Side-chain preferences of a nanobody modelled against a MazF-family toxin

The target was a protein of the MazF family, the toxin component of a toxin-antitoxin system. Its modelled binding site combined hydrophobic side chains from helices and strands with several basic residues and a loop bearing an adjacent arginine and tyrosine.

Target sequence: MADFNRYDILVGRVEYADGSGAKNRPAMVIRFDDEIIKVLRITSQYEGKSAAIQQQYFEITDWFKAGLKKPSWIDTVRYYELNKAQIKFTIIGKLSQRDIERFKIFIRERLEQ

Starting nanobody (VHH) sequence: EVKLVESGGGLVQPGGSLRLSCAASGFTISNYRMAWYRQTPGKQRDLVADIQNLDSTNYGDSVKGRFTISRDNTKNTVYLQMNSLKPEDTAVYYCTAENRFLSMFTDNYQSWGQGTQVTVSS

Predicted complex (target, then binder):
Amino acid sequence: MADFNRYDILVGRVEYADGSGAKNRPAMVIRFDDEIIKVLRITSQYEGKSAAIQQQYFEITDWFKAGLKKPSWIDTVRYYELNKAQIKFTIIGKLSQRDIERFKIFIRERLEQ
Amino acid sequence: EVKLVESGGGLVQPGGSLRLSCAASGFTISNYRMAWYRQTPGKQRDLVADIQNLDSTNYGDSVKGRFTISRDNTKNTVYLQMNSLKPEDTAVYYCTAENRFLSMFTDNYQSWGQGTQVTVSS
Repeated sequence: MADFNRYDILVGRVEYADGSGAKNRPAMVIRFDDEIIKVLRITSQYEGKSAAIQQQYFEITDWFKAGLKKPSWIDTVRYYELNKAQIKFTIIGKLSQRDIERFKIFIRERLEQ
Repeated sequence: EVKLVESGGGLVQPGGSLRLSCAASGFTISNYRMAWYRQTPGKQRDLVADIQNLDSTNYGDSVKGRFTISRDNTKNTVYLQMNSLKPEDTAVYYCTAENRFLSMFTDNYQSWGQGTQVTVSS
């Protein structure tokens, strides 16, 4: 039994590919096993991104209920793998049921392309 | 079906360079996470580099600044340029492919090549 589930929102030390380091940035769990957590990064910075990047950003409608402090998007450009033993995190919430259904549709549309 | 063929490995002196290639068939690499892993005997496979949507790249700490992953969608091929090679880089290098969106629904989507040996020694 895991301490967390898919669609949980985590905050903690997360290393990103762009070298932004281990800041307290939120991320959503997409899968995990005994050693690794796969996550998608969450950002509040939408307006300054290129159109191509914005098309890969999923808007969280119920961001407040999910435990986020401001309007936020799930960044689906890439996922990250986090080592459970090397990261400290806090679960701050979970995507709402309607946002989970919207997210599944968002992903399914991109699989069919 | 899905097939990945690595090439470009070999014996090289420390400080040298190699370029690995991974030719893919049976699928189009543009929407996939393409990655290189390496393995030494008795150890787990380590992520060397990956390339995902919009050519977003990530590197293992030990190779950052020395290795570069890239892809050519017209040739359906992924490359790993390895510069400033060290004896610690000696390993079998594997190309992998994963549909990153499909992996959000089920567990078993990585396809693996047969590997190519890289040996760095004086």

All structures and changes in binding came from computational prediction, and none was measured in the laboratory. Residues were numbered sequentially along each chain, without an antibody scheme. Each candidate carried one binder mutation and was compared with the incumbent, the best design up to that point.

Phenylalanine in place of Asp50, in CDR2, was predicted to be harmful. The aspartate had formed a salt bridge with Arg78 in the target loop, which an uncharged ring cannot reproduce. The candidate could not be placed reliably, so this explanation remained an inference.

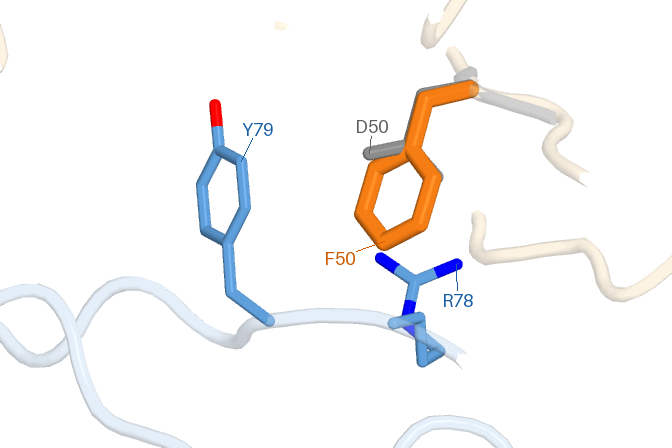
Phenylalanine (orange) in place of Asp50 (gray), overlaid on the earlier pose, with target Arg78 and Tyr79 in blue. Here and below, any dashes link polar atoms that lie close in one sampled model; only those that persist from model to model count as bonds in the text.

Aspartate in place of Thr106, in CDR3, left predicted binding about the same and was not retained. Both residues only grazed target Arg31, and the added carboxylate formed no salt bridge with it.

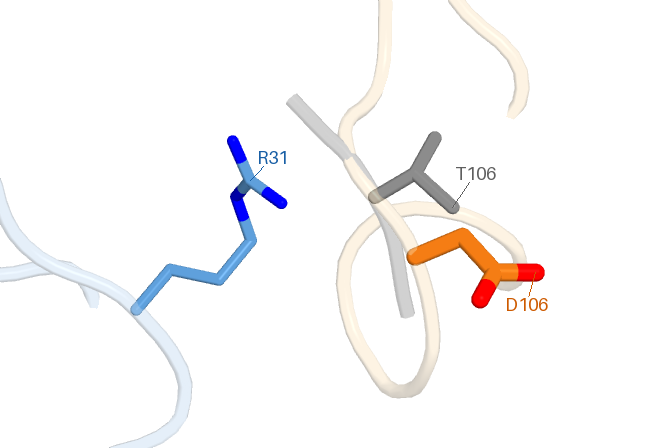
Aspartate in place of Thr106, with target Arg31.

Alanine in place of Gln52, in CDR2, was predicted to be harmless, though it did not displace the incumbent. It preserved packing against target Arg78 but lost a hydrogen bond to the backbone of target Tyr79, suggesting that the bond was dispensable in this background.

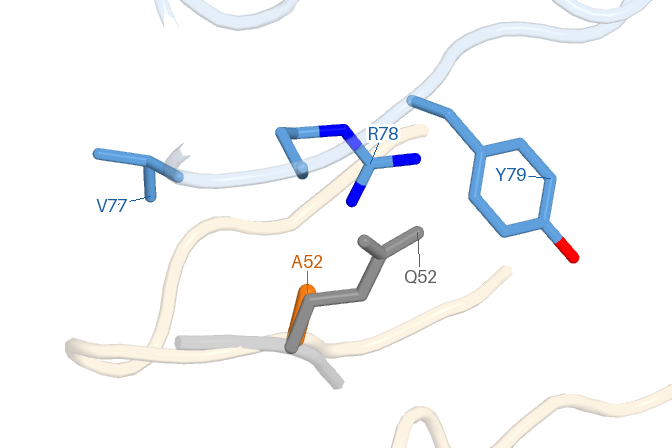
Alanine in place of Gln52, with target Val77, Arg78 and Tyr79.

With serine in place of Asp50, predicted binding was weaker, and no dependable pose emerged. Serine is small and polar but neutral, so the result pointed to the lost charge pairing with target Arg78 as a problem separate from bulk.

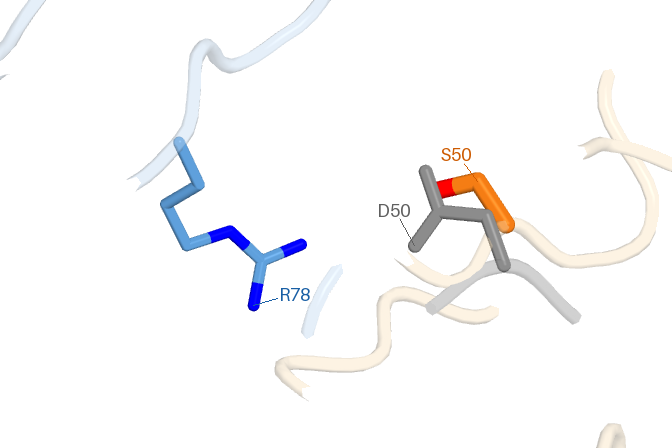
Serine in place of Asp50, with target Arg78.

Asparagine in place of Leu54, in CDR2, came out behind in the prediction. Leucine had rested against Ala52 and Ile53 of a target helix and Val77 of the target loop. The new pose was uncertain, but an amide would plausibly suit this nonpolar patch poorly despite its similar size.

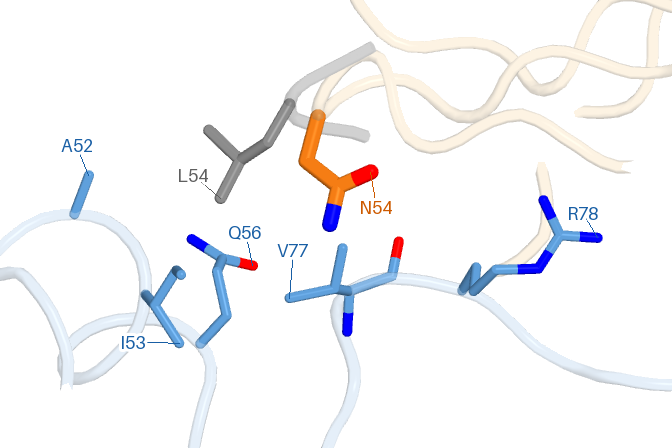
Asparagine in place of Leu54, overlaid on the earlier pose, with target Ala52, Ile53, Gln56 and Val77.

Leucine in place of Arg100, in CDR3, was expected to enhance affinity, and this candidate became the incumbent. Arginine had hydrogen-bonded to the backbone of target Thr76 and Val77 and lain against Tyr79. Leucine kept the tyrosine contact and added packing against target Ile30 and Lys38, while binder Asn53 took over the backbone bonds and released target Gln56. Some neighbouring CDR3 packing was lost. The likely benefit was a nonpolar side chain replacing a positive charge near a basic surface, with the target backbone still satisfied.

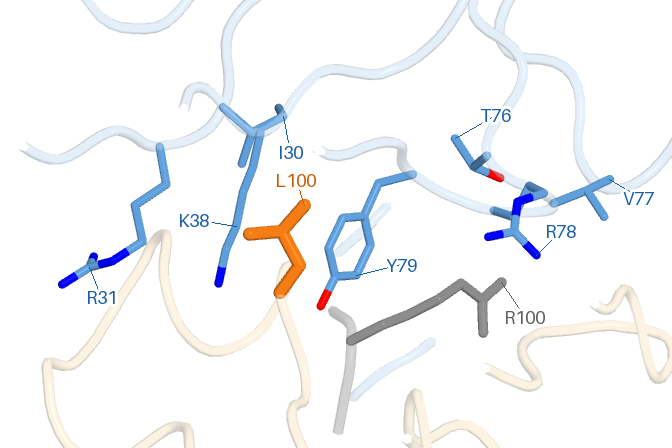
Leucine in place of Arg100, with target Ile30, Lys38, Thr76, Val77 and Tyr79.

Tyrosine in place of Asp50 was predicted to be very harmful. The complex was too uncertain to interpret, but a bulky, neutral phenol offers no equivalent of the salt bridge to target Arg78.

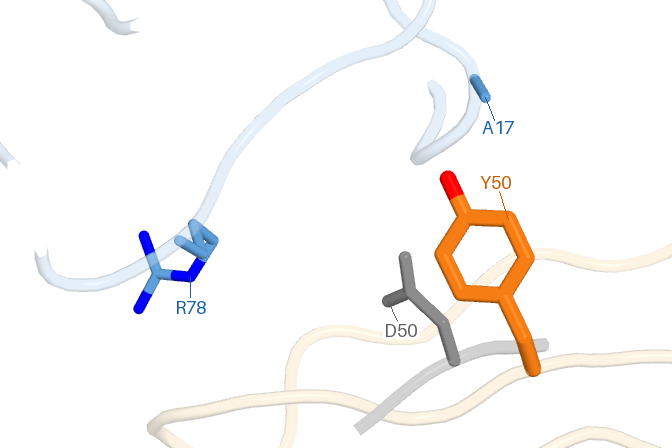
Tyrosine in place of Asp50, with target Ala17 and Arg78.

Leucine in place of Gln52 made predicted binding much weaker. Glutamine had packed against target Arg78 and Tyr79 and bonded to the latter's backbone, whereas leucine yielded no trustworthy pose. Since alanine had been tolerated earlier, a poor fit of the branched side chain seemed likelier than the missing bond alone.

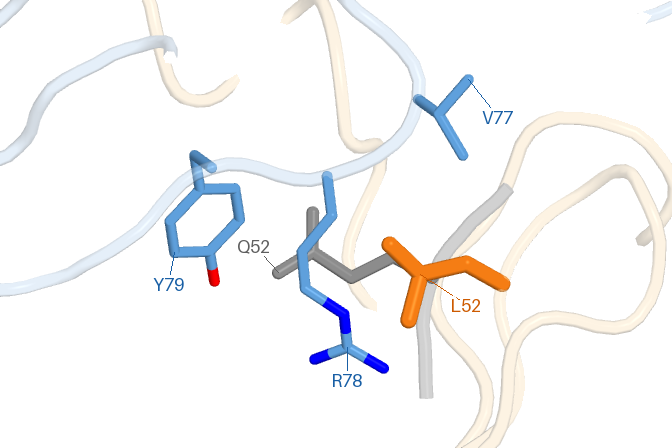
Leucine in place of Gln52, with target Val77, Arg78 and Tyr79.

Phenylalanine in place of Arg33, in CDR1, came out far ahead in the prediction and joined Leu100 in the incumbent. Both side chains packed against target Tyr79, but target Glu81 lost its salt bridge to the arginine and its hydrogen bond to binder Tyr37. Binder Asn53 and Leu54 also traded some contact with target Val77 for contact with Gln56. An aromatic partner for the tyrosine, and perhaps less positive charge near target Arg78, appeared to outweigh the polar losses.

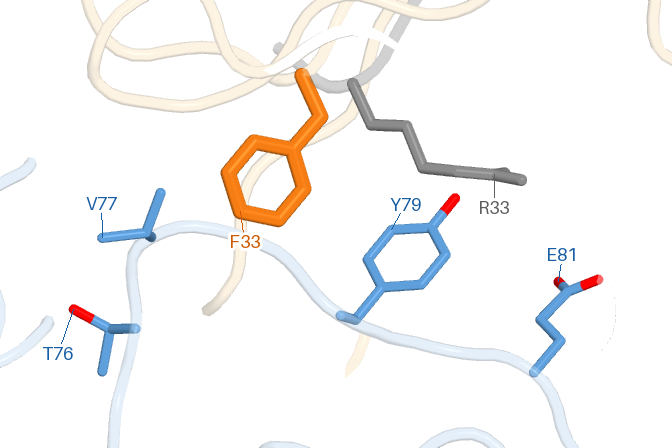
Phenylalanine in place of Arg33, with target Tyr79 and Glu81.

Glutamate in place of Asp50 was expected to reduce affinity sharply. The salt bridge with target Arg78 persisted, so the contacts did not explain the result. The extra methylene may have imposed a less favorable geometry.

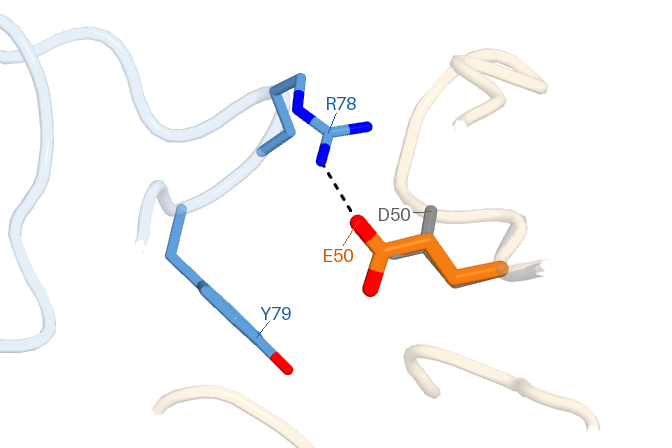
Glutamate in place of Asp50, with target Arg78 and Tyr79.

The candidate with valine in place of Leu54 fell far behind in the prediction. Leucine had covered target Ala52, Ile53 and Gln56, whereas valine touched Ala52 and Val77. The shorter side chain apparently reached too little of the helix, and a salt bridge gained between binder Asp107 and target Arg31 did not compensate.

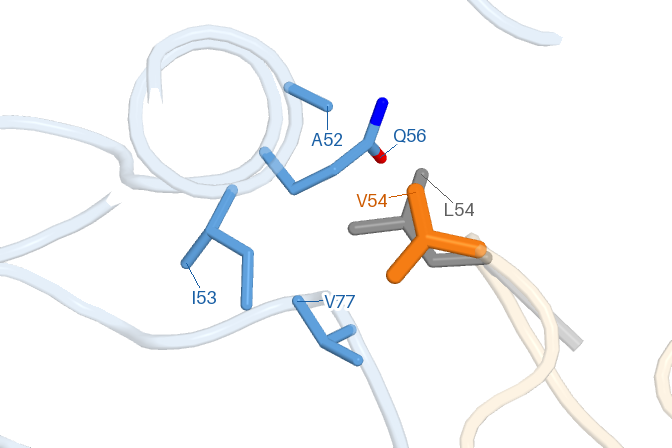
Valine in place of Leu54, with target Ala52, Ile53, Gln56 and Val77.

Isoleucine in place of Tyr32, in CDR1, weakened predicted binding. Tyrosine had made no consistent contact with the target, and isoleucine only brushed target Leu111. The contacts thus gave no explanation, although the ring may have supported the binder's own loops.

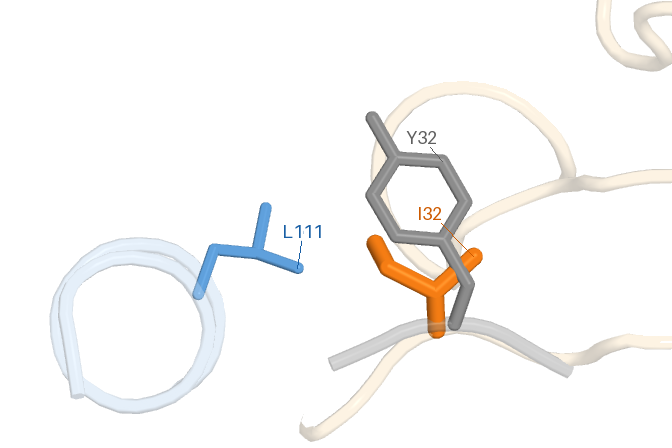
Isoleucine in place of Tyr32, with target Leu111.

Tryptophan in place of Gln52 was predicted to be strongly harmful. No reliable arrangement replaced glutamine's contacts with target Arg78 and Tyr79. Together with the alanine and leucine results, this suggested little room for bulky hydrophobic groups against the loop.

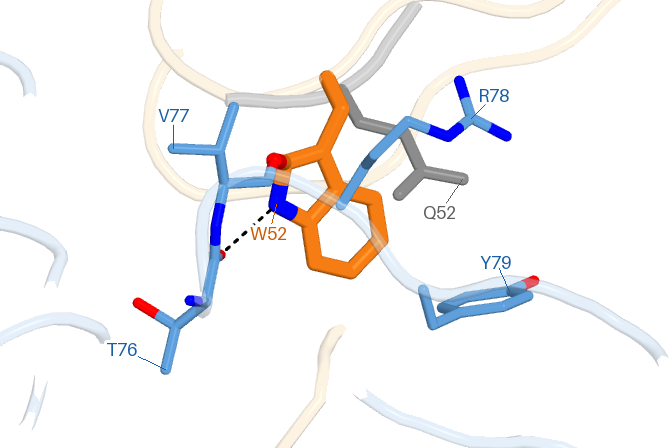
Tryptophan in place of Gln52, with target Thr76, Val77, Arg78 and Tyr79.

With phenylalanine in place of Leu54, predicted binding was far weaker. The ring retained contact with target Ala52, Ile53 and Gln56 and added Val77, but binder Asn53 lost its packing and hydrogen bond with target Gln56, bonding to the Val77 backbone instead. The larger group may have disturbed its neighbour's fit even while touching more of the target.

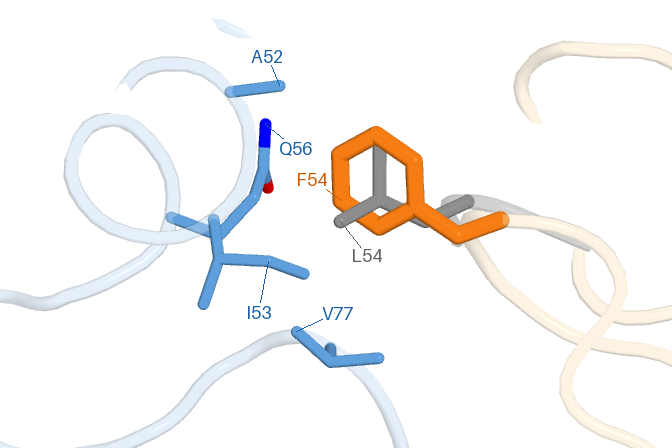
Phenylalanine in place of Leu54, with target Ala52, Ile53, Gln56 and Val77.

Serine in place of Met104, in CDR3, was expected to reduce affinity greatly. Methionine had nestled among target Arg6, Tyr7, Ile30 and Phe103, with a backbone hydrogen bond to Arg6. Serine merely skimmed target Arg6 and Arg31. Binder Phe101 picked up contacts with target Ile30 and Phe103, but apparently could not replace the long, flexible, nonpolar side chain.

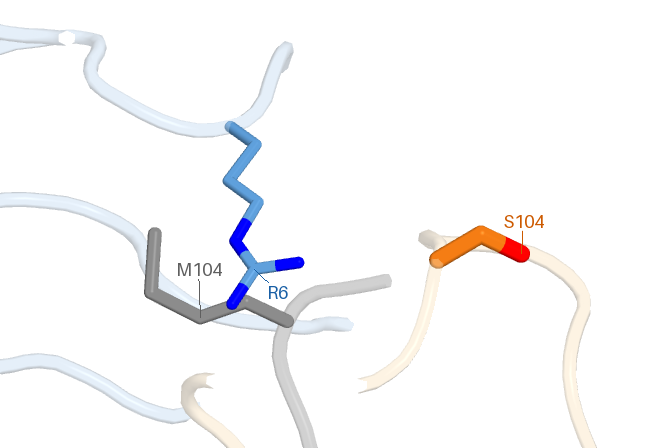
Serine in place of Met104, with the earlier binder overlaid on the new pose and target Arg6 shown.

Alanine in place of Leu100 came out behind in the prediction. In the incumbent, leucine lay against target Leu40, Thr76 and Ile107, whereas alanine made only glancing contact with Leu111. Although binder Phe101 took up some of the vacated contacts, the result suggested that leucine contributed useful packing beyond simply removing arginine's charge.

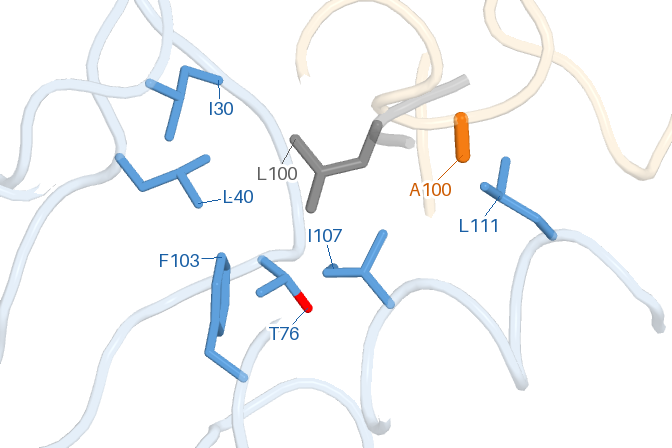
Alanine in place of Leu100, with target Leu40, Thr76, Ile107 and Leu111.

Threonine in place of Phe105, in CDR3, was predicted to be harmless but offered no clear gain, and the incumbent stood. The ring had leaned on target Arg6 and Lys104, while threonine scarcely reached Lys104. New contacts from binder Asn31 and Phe101 to the target's C-terminal helix may have offset the loss.

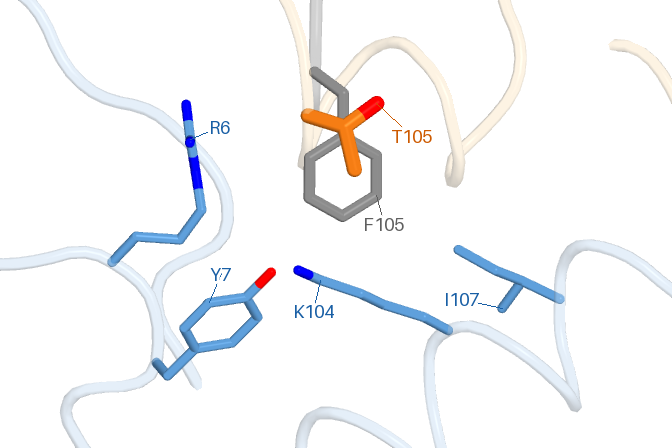
Threonine in place of Phe105, with target Arg6, Tyr7, Lys104 and Ile107.

Isoleucine in place of Ser103, in CDR3, was predicted to be helpful and was retained. It kept the backbone hydrogen bond to target Arg31 and added packing against target Ile30, Arg31 and Tyr79. Target Lys38 lost both its hydrogen bond to the serine and its salt bridge to binder Glu98, so nonpolar coverage appeared to be worth more here than those polar links.

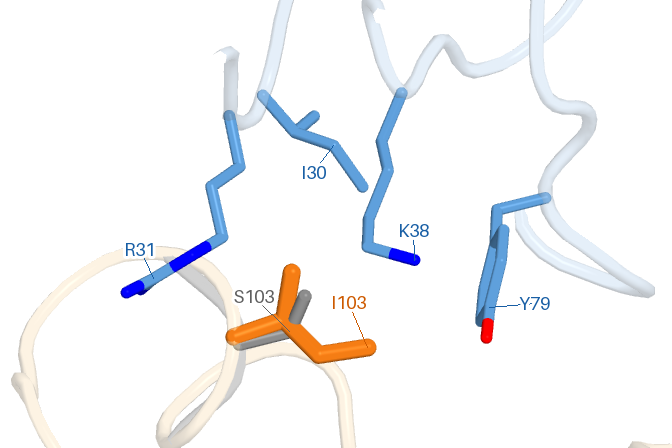
Isoleucine in place of Ser103, with target Ile30, Arg31, Lys38 and Tyr79.

The best design overall combined Phe33, Leu100 and Ile103. Its interface was modelled with confidence, and its predicted binding was much stronger than that of the starting nanobody.

Final sequence: EVKLVESGGGLVQPGGSLRLSCAASGFTISNYFMAWYRQTPGKQRDLVADIQNLDSTNYGDSVKGRFTISRDNTKNTVYLQMNSLKPEDTAVYYCTAENLFLIMFTDNYQSWGQGTQVTVSS

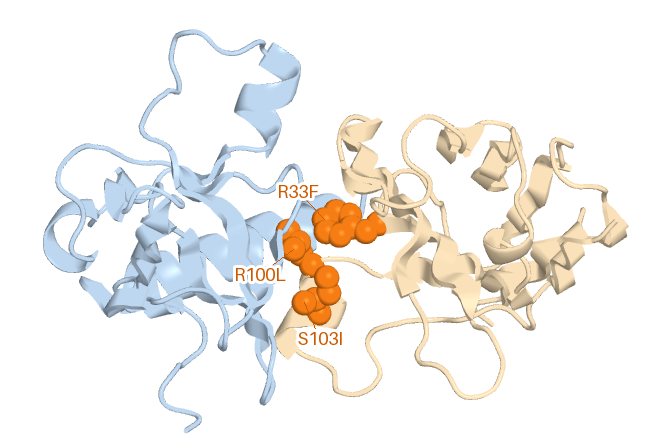
The whole final complex, with the target in pale blue, the binder in pale orange and the side chains that differ from the start as orange spheres.

Against the target loop, the predictions favored aspartate at binder position 50 to pair with Arg78, and phenylalanine at 33 to meet Tyr79. Position 52 suited glutamine and, in the starting background, tolerated alanine. Leucine fitted best at 54, against the target helix bearing Ala52, Ile53 and Gln56. In CDR3 the predictions favored substantial nonpolar side chains: leucine at 100 near target Leu40 and Thr76, isoleucine at 103 across target Ile30, Arg31 and Tyr79, and methionine at 104 against target Tyr7, Ile30 and Phe103. Binder positions 105 and 106 each tolerated the one alternative tried.

The predictions argued against replacing binder Asp50, even with glutamate, and against bulky hydrophobic residues at 52, polar, shorter or aromatic residues at 54, small residues at 100 or 104, and isoleucine at 32. Overall, they favored preserving the close fit of CDR2 while exchanging the binder's arginines at 33 and 100, and its serine at 103, for hydrophobic packing.